# Minibinder variants against a Planctomycetota VOC family protein

Target, a VOC family protein from Planctomycetota: MATPLESSELPPVDPHSPLDVIHHVAIAVSNVAKAVDWYMKHFRCDIEYQDETWALLEFGNTRLALVIPDQHPPHIGFIHPQAEAFGELKVHRDGTRSCYVADPAGNAVEVLAPIGT

Starting minibinder: NNSRNLSPDDRIVVESFIRRSERFIRDAGRYPSLEEFRIRVKRHINVVRGRGLPQVAAAVRRLESLLANPESSQEEIVGALRVLLRRLRRLLQ

Predicted structure:
Amino acid sequence: MATPLESSELPPVDPHSPLDVIHHVAIAVSNVAKAVDWYMKHFRCDIEYQDETWALLEFGNTRLALVIPDQHPPHIGFIHPQAEAFGELKVHRDGTRSCYVADPAGNAVEVLAPIGT
Amino acid sequence: NNSRNLSPDDRIVVESFIRRSERFIRDAGRYPSLEEFRIRVKRHINVVRGRGLPQVAAAVRRLESLLANPESSQEEIVGALRVLLRRLRRLLQ
């Protein structure tokens, strides 16, 4: 469940920084293996990760996550230089750090700390 | 005559796995630590293990054994990955 943040407690956007990055889009699927096969058959992408409950497909400009909705809600993941300002970051097994928040419309947003830093 | 053909779906996945594995081999030594490298390779081999290909099962098991042994070197892991890739390439022929 994502928690809304008050906009007044977030750092202002730096208008001189590079555009931020959408790291991935996560969509719900009913069967990970079948969905992977369908995407790999019809799109040029590589499998970055796959197990029984989710997968991550690498595309030229971003990643597509395929998730079982009982495990994860559909969401969009952004890399943000100040990700920790959005909430307590959770450390995942691959070393990535992120938190989930809700935008004003209630959409799930994952905010990831910069990767490899 | 040499082996059974991969299904079309398995062929696509195997080709993707080879491409990503070549990047792992190229980038070996550039990871922040051996542990980071080992975690990423372990995550990566799930892709091929999940296809259940008997022709490479022994090569997958050998790589898994090296990853389970904390004393295995990066060079040993890369070597085992190269063996797996050679066998996968033969399945594609």

All structures and changes in binding described here come from computation, not experiment.

Step 1. The binder mutation D9L, in helix 1, lowers predicted affinity. Asp9 lies against the target's Asp37, so leucine should relieve a repulsion between like charges, yet the variant has no reliable modelled placement on the target. The contacts do not explain this, and the starting design remains the baseline.

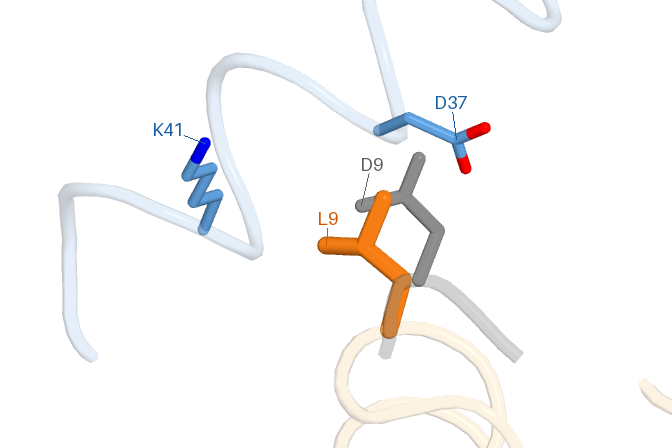
D9L beside target Asp37 and Lys41, with the old side chain in gray, the new one in orange and target residues in blue. Dashes in these pictures mark polar contacts in a single prediction; some don't hold up in repeat predictions, and the text doesn't count them.

Step 2. With R43N, in helix 2, computed binding goes up. Arg43 rests on target Tyr49 and forms a salt bridge with target Asp94. Asparagine keeps the tyrosine contact and trades the bridge for a hydrogen bond to the backbone of target Arg93, suggesting that a compact, neutral amide fits better. This variant becomes the baseline.

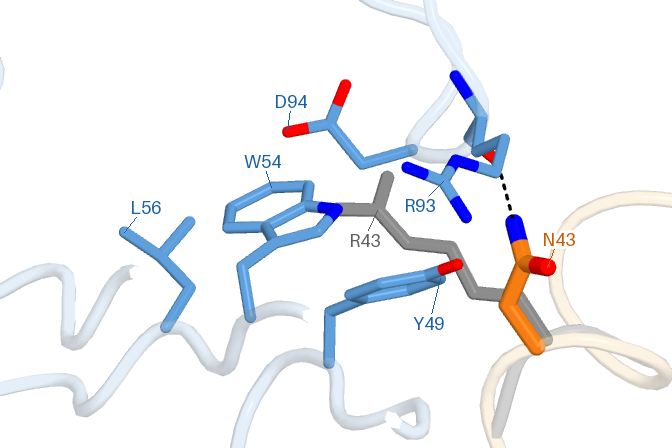
R43N with target Tyr49, Arg93 and Asp94.

Step 3. L63A gives a far better predicted binder and is carried forward. Neither leucine nor alanine at this helix 3 position has a lasting contact with the target. The gain may instead reflect how the binder's own helices settle together.

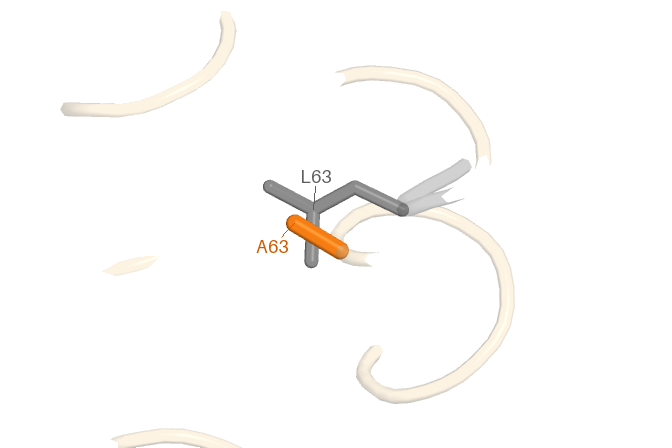
L63A, with no target residue near enough to be drawn.

Step 4. Together, R19N, P32H and N43D underperform in silico. Asn19 gives up arginine's salt bridge to target Asp46, while His32, in a loop, meets target Gly116 as proline does. Asp43 stays on target Tyr49 but brings negative charge to an acidic region. Either charge change could be responsible.

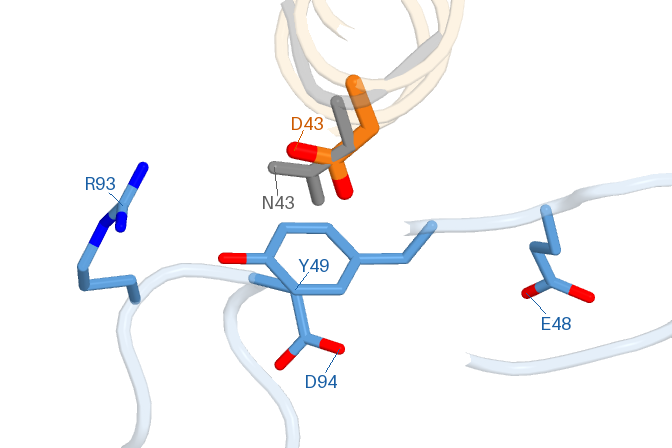
N43D among target Glu48, Tyr49, Arg93 and Asp94.

Step 5. R19W, I39T and V47S cause predicted affinity to fall sharply, leaving no dependable model of the complex. They replace the arginine paired with target Asp46, an isoleucine grazing target Asp94 and Gly95, and the valine against target Ile47. Losing a charge pair and a nonpolar contact at once plausibly weakens both helices' hold.

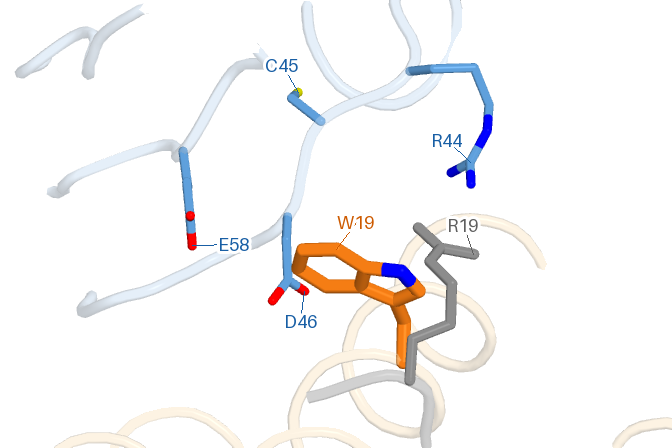
R19W with target Arg44, Asp46 and Glu58.

Step 6. The pair S16V and R19K is strongly disfavored by the calculation, and the binder's placement becomes uncertain. In the baseline, Ser16 and Arg19 both engage target Asp46. Lysine retains the positive charge, whereas valine lacks serine's hydrogen-bonding hydroxyl, but this step cannot separate their effects.

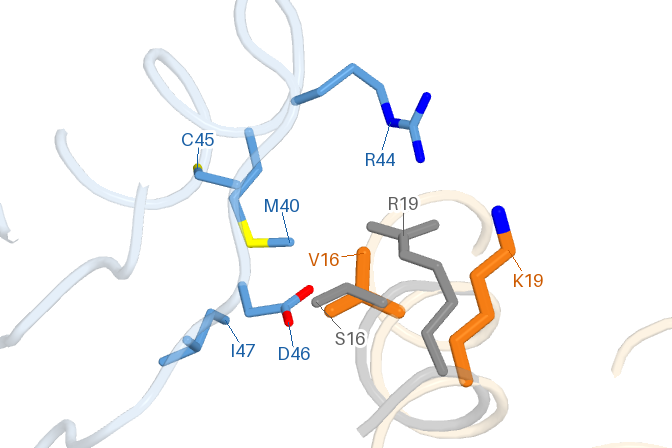
S16V and R19K with target Met40, Arg44, Asp46 and Ile47.

Step 7. R40V makes a poorer predicted binder. Arg40, on binder helix 2, forms a salt bridge with target Glu48, while the short, uncharged valine makes no consistent target contact. The missing charge pair is the likely cost.

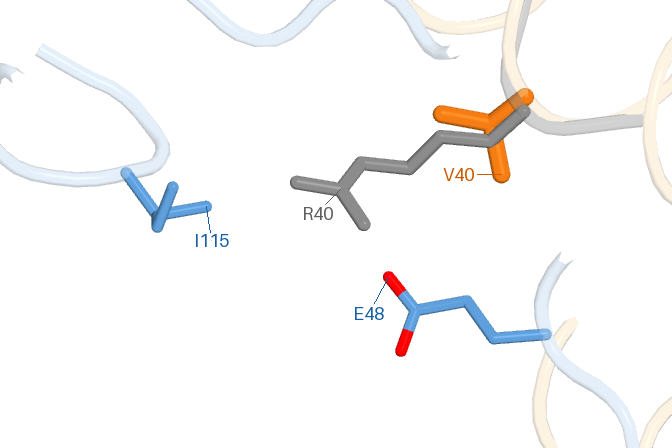
R40V with target Glu48 and Ile115.

Step 8. With R19V, R20I and N43Y, computed binding goes down steeply and no well-defined complex emerges. The two binder arginines pair with target Asp46 and Glu58, which nonpolar side chains cannot do. Tyrosine also adds bulk where Asn43 meets target Tyr49, so several causes are possible.

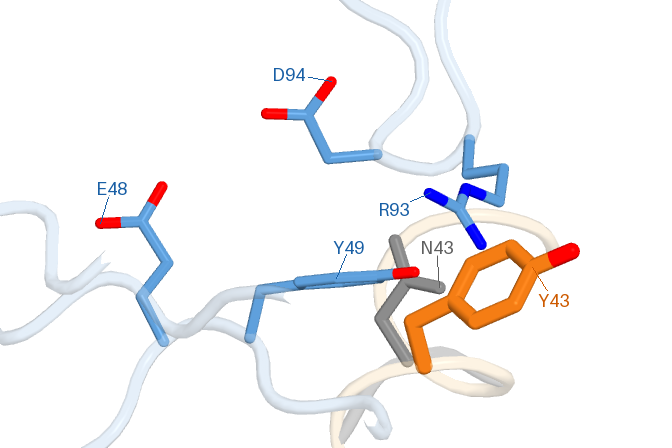
N43Y, overlaid on the earlier design's pose, with target Glu48, Tyr49, Arg93 and Asp94.

Step 9. After N43A and N46S, predicted affinity falls. Ala43 only brushes target Glu48 and Tyr49, where asparagine sits against the tyrosine, and binder position 46 has no lasting contact in either form. Looser packing at 43 may outweigh new contacts made by the binder's Arg20 and Val47.

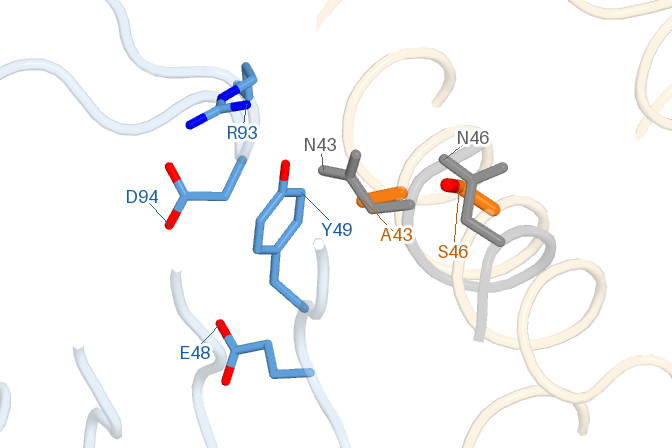
N43A and N46S with target Glu48, Tyr49, Arg93 and Asp94.

Step 10. S16V alone underperforms in silico by a wide margin. Valine touches target Met40 and Asp46 but loses serine's hydrogen bond to Asp46. Binder Asp9 and Val13 also lose contacts, and binder Arg40 approaches the like-charged target Arg63. The site appears to need a small polar group, and this mutation could be enough to explain step 6.

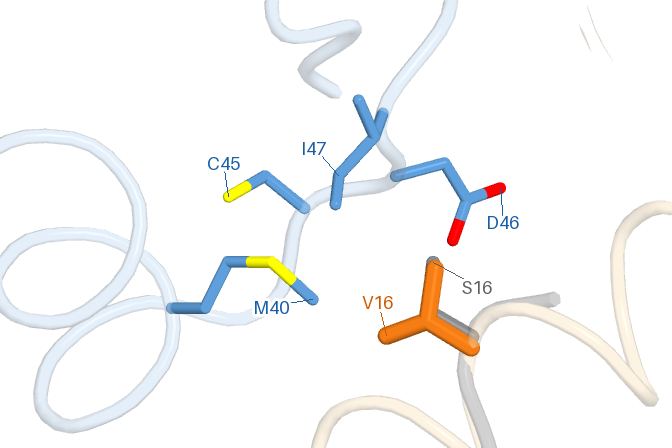
S16V with target Met40, Asp46 and Ile47.

Step 11. R20F, F24H and R40K yield a much poorer predicted binder. Phe20 lies against target Asp46, Glu48 and Glu58 without arginine's salt bridge to Glu58. Binder position 24 remains without a stable contact, and Lys40 preserves the bridge to target Glu48. An aromatic ring among three carboxylates is the likeliest problem, though it is not tested alone.

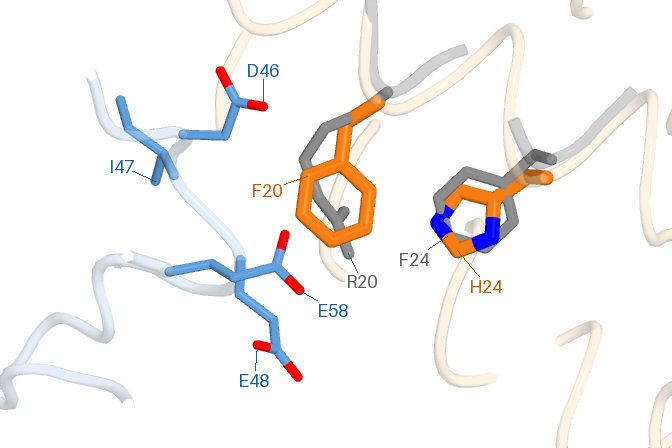
R20F and F24H with target Asp46, Glu48 and Glu58.

Step 12. D9N leaves computed binding about level and is not kept. The amide removes the negative charge beside target Asp37 but only skims that residue and target Lys41. Reduced repulsion and looser packing may cancel out.

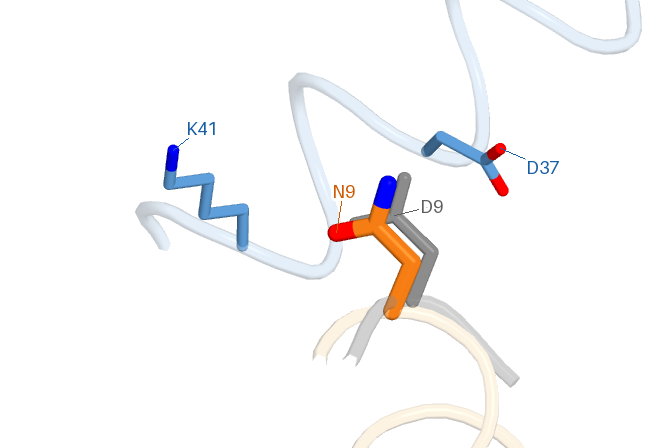
D9N with target Asp37 and Lys41.

Step 13. The combination of D9H, R19D and R23K is heavily disfavored by the calculation, with no trustworthy bound arrangement. Binder Arg19 pairs with target Asp46, and binder Arg23 with both Asp46 and Glu58. Aspartate at 19 would turn attraction into repulsion, although the shorter Lys23, or His9 beside target Asp37, may also contribute.

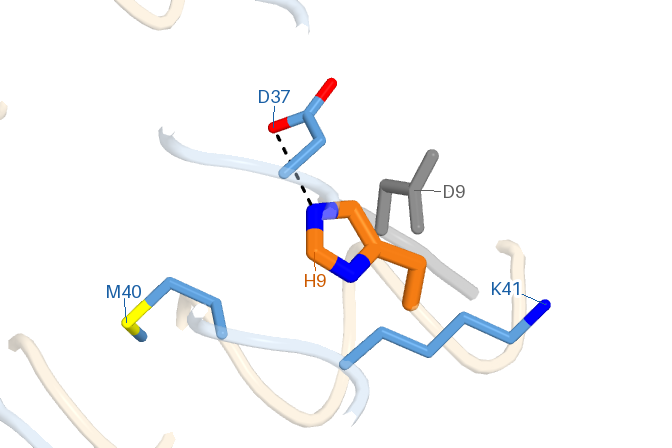
D9H with target Asp37, Met40 and Lys41.

Step 14. With S16P and R20W, predicted affinity falls far below the baseline, and the binder cannot be placed reliably. Proline removes the hydroxyl that serves target Asp46 and probably distorts helix 1. Tryptophan cannot replace the salt bridge to target Glu58.

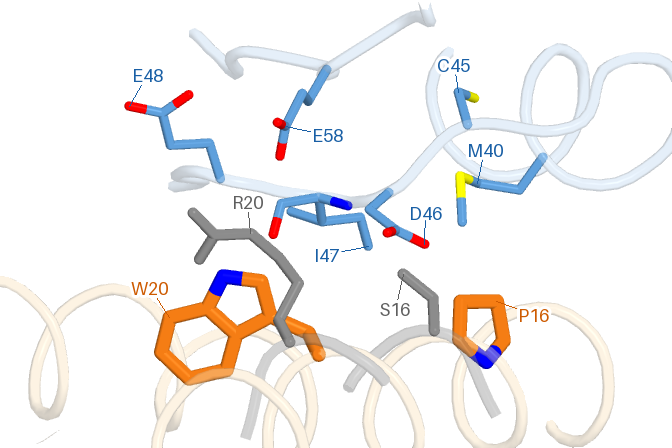
R20W and S16P with target Asp46, Ile47, Glu48 and Glu58.

Step 15. I12Q, R40L and N43H greatly underperform in silico, leaving the bound geometry unresolved. In the baseline, these positions respectively cover target Met40 and Lys41, pair with target Glu48 and rest on target Tyr49. Making a nonpolar contact polar and a charged one nonpolar plausibly mismatches both surfaces; histidine's share is unknown.

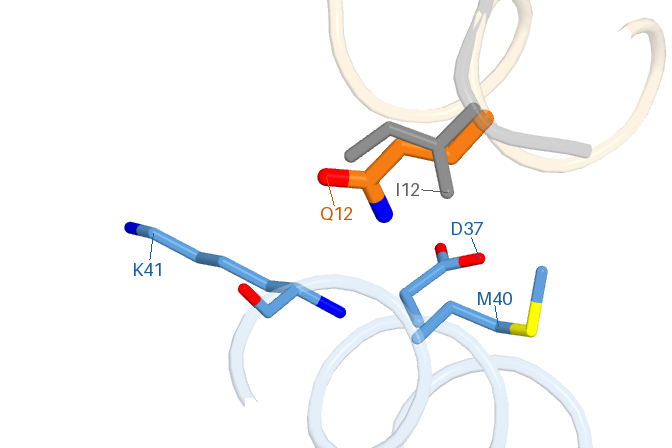
I12Q with target Asp37, Met40 and Lys41.

Step 16. D9L with R40K is favored by the calculation, and both enter the baseline. Leu9 lies against target Asp37 and Lys41 without aspartate's repulsion, and Lys40 keeps the bridge to target Glu48. Binder Arg20, Glu36 and Asn43 gain hydrogen bonds to the target backbone, while Ile12 and Val13 each lose a contact. Since D9L alone is disfavored in step 1, its effect may depend on R40K or the mutations adopted in between.

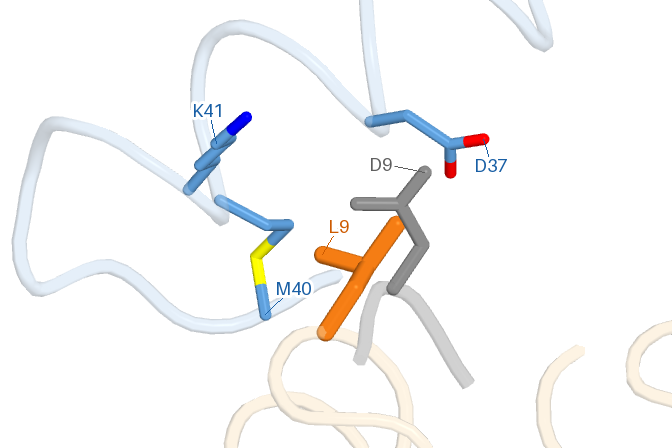
D9L with target Asp37, Met40 and Lys41.

Step 17. With L9V, F17L and E36Y, predicted affinity rises, and all three are carried forward. Val9 keeps the contact with target Asp37 but not Lys41, and neither residue at binder position 17 steadily touches the target. Tyr36 stays against target Ile115 while losing glutamate's hydrogen bond to the backbone of target Gly116, and binder Val13 now reaches target Met40. A ring may suit the nonpolar Ile115 better, but no mutation can be credited individually.

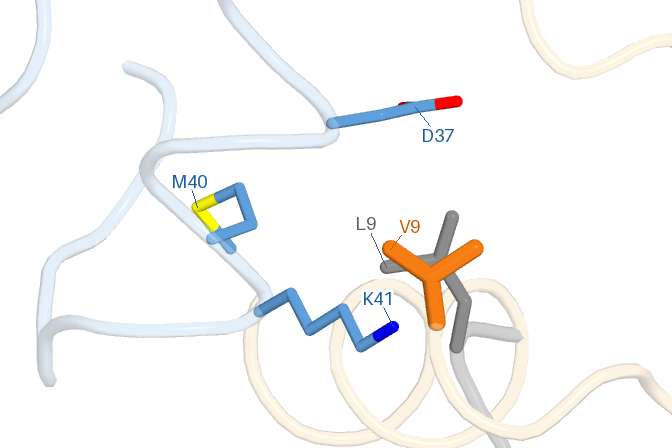
L9V with target Asp37, Met40 and Lys41.

Step 18. I12F and V47F produce a far poorer predicted binder with no convincing docked structure. Ile12 already sits against target Met40, and Val47 against target Ile47 and Tyr49. Both replacements remain hydrophobic, so excess bulk at one or both sites is the probable cause.

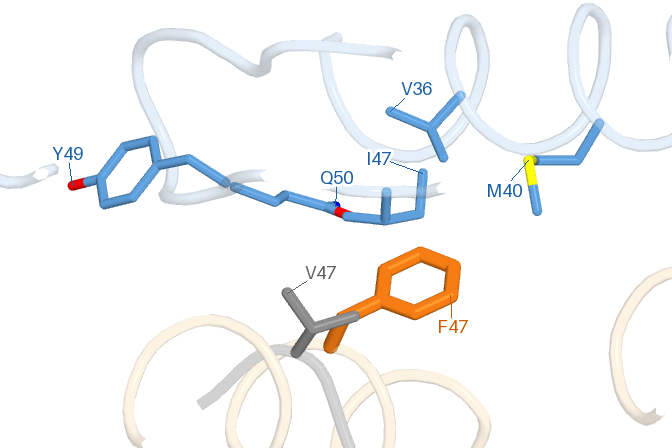
V47F with target Met40, Ile47 and Tyr49.

Step 19. R19N alone leaves predicted affinity essentially unchanged, and the baseline stands. Asparagine has no persistent target contact, and binder Ile12 loses touch with target Met40. Giving up the salt bridge to target Asp46 may be offset by relief from repulsion with target Arg44. This suggests that the decline in step 4 owes more to N43D or P32H, although the baselines differ.

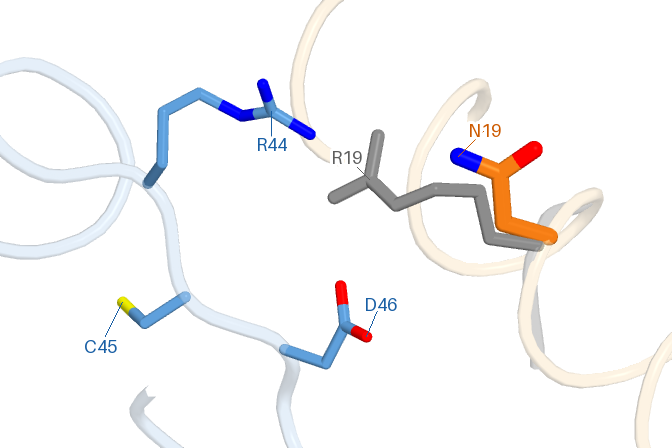
R19N with target Arg44, Cys45 and Asp46.

The best design in the series is that of step 17, which far outperforms the start in silico and has a confidently modelled interface. Relative to the start, it carries D9V, F17L, E36Y, R40K, R43N and L63A.

Final minibinder: NNSRNLSPVDRIVVESLIRRSERFIRDAGRYPSLEYFRIKVKNHINVVRGRGLPQVAAAVRRAESLLANPESSQEEIVGALRVLLRRLRRLLQ

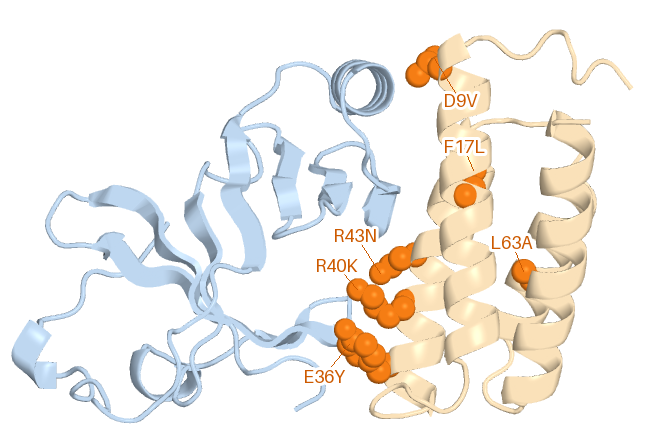
The final complex, with the target in pale blue, the binder in pale orange and side chains that differ from the start as orange spheres.

The predictions favor a binder that meets the target's acidic strand residues, Asp46, Glu48 and Glu58, with positive charges and hydrogen-bond donors. On binder helix 1, this means a small hydroxyl at Ser16 for target Asp46, with Arg20 and Arg23 supplying salt bridges. On helix 2, it means lysine or arginine at position 40 for target Glu48. Binder position 19, close to target Arg44, tolerates neutral asparagine.

Around this polar center, the calculations favor moderately sized nonpolar side chains: Ile12 and Val13 against target Met40, and Val47 against target Ile47 and Tyr49. Asparagine is the preferred residue among those tried at binder position 43, also on Tyr49. The best design further places Val9 and Arg51 at target Asp37, Tyr36 on target Ile115 and Pro32 on target Gly116, though their separate contributions are untested. Away from the interface, alanine is strongly favored over leucine at binder position 63.

The predictions disfavor valine at binder position 16 or 40. On the less direct evidence of combined mutations, they also argue against hydrophobic residues at 20, proline within helix 1, negative charge at 19 or 43, and polar or bulky aromatic side chains at 12 and 47.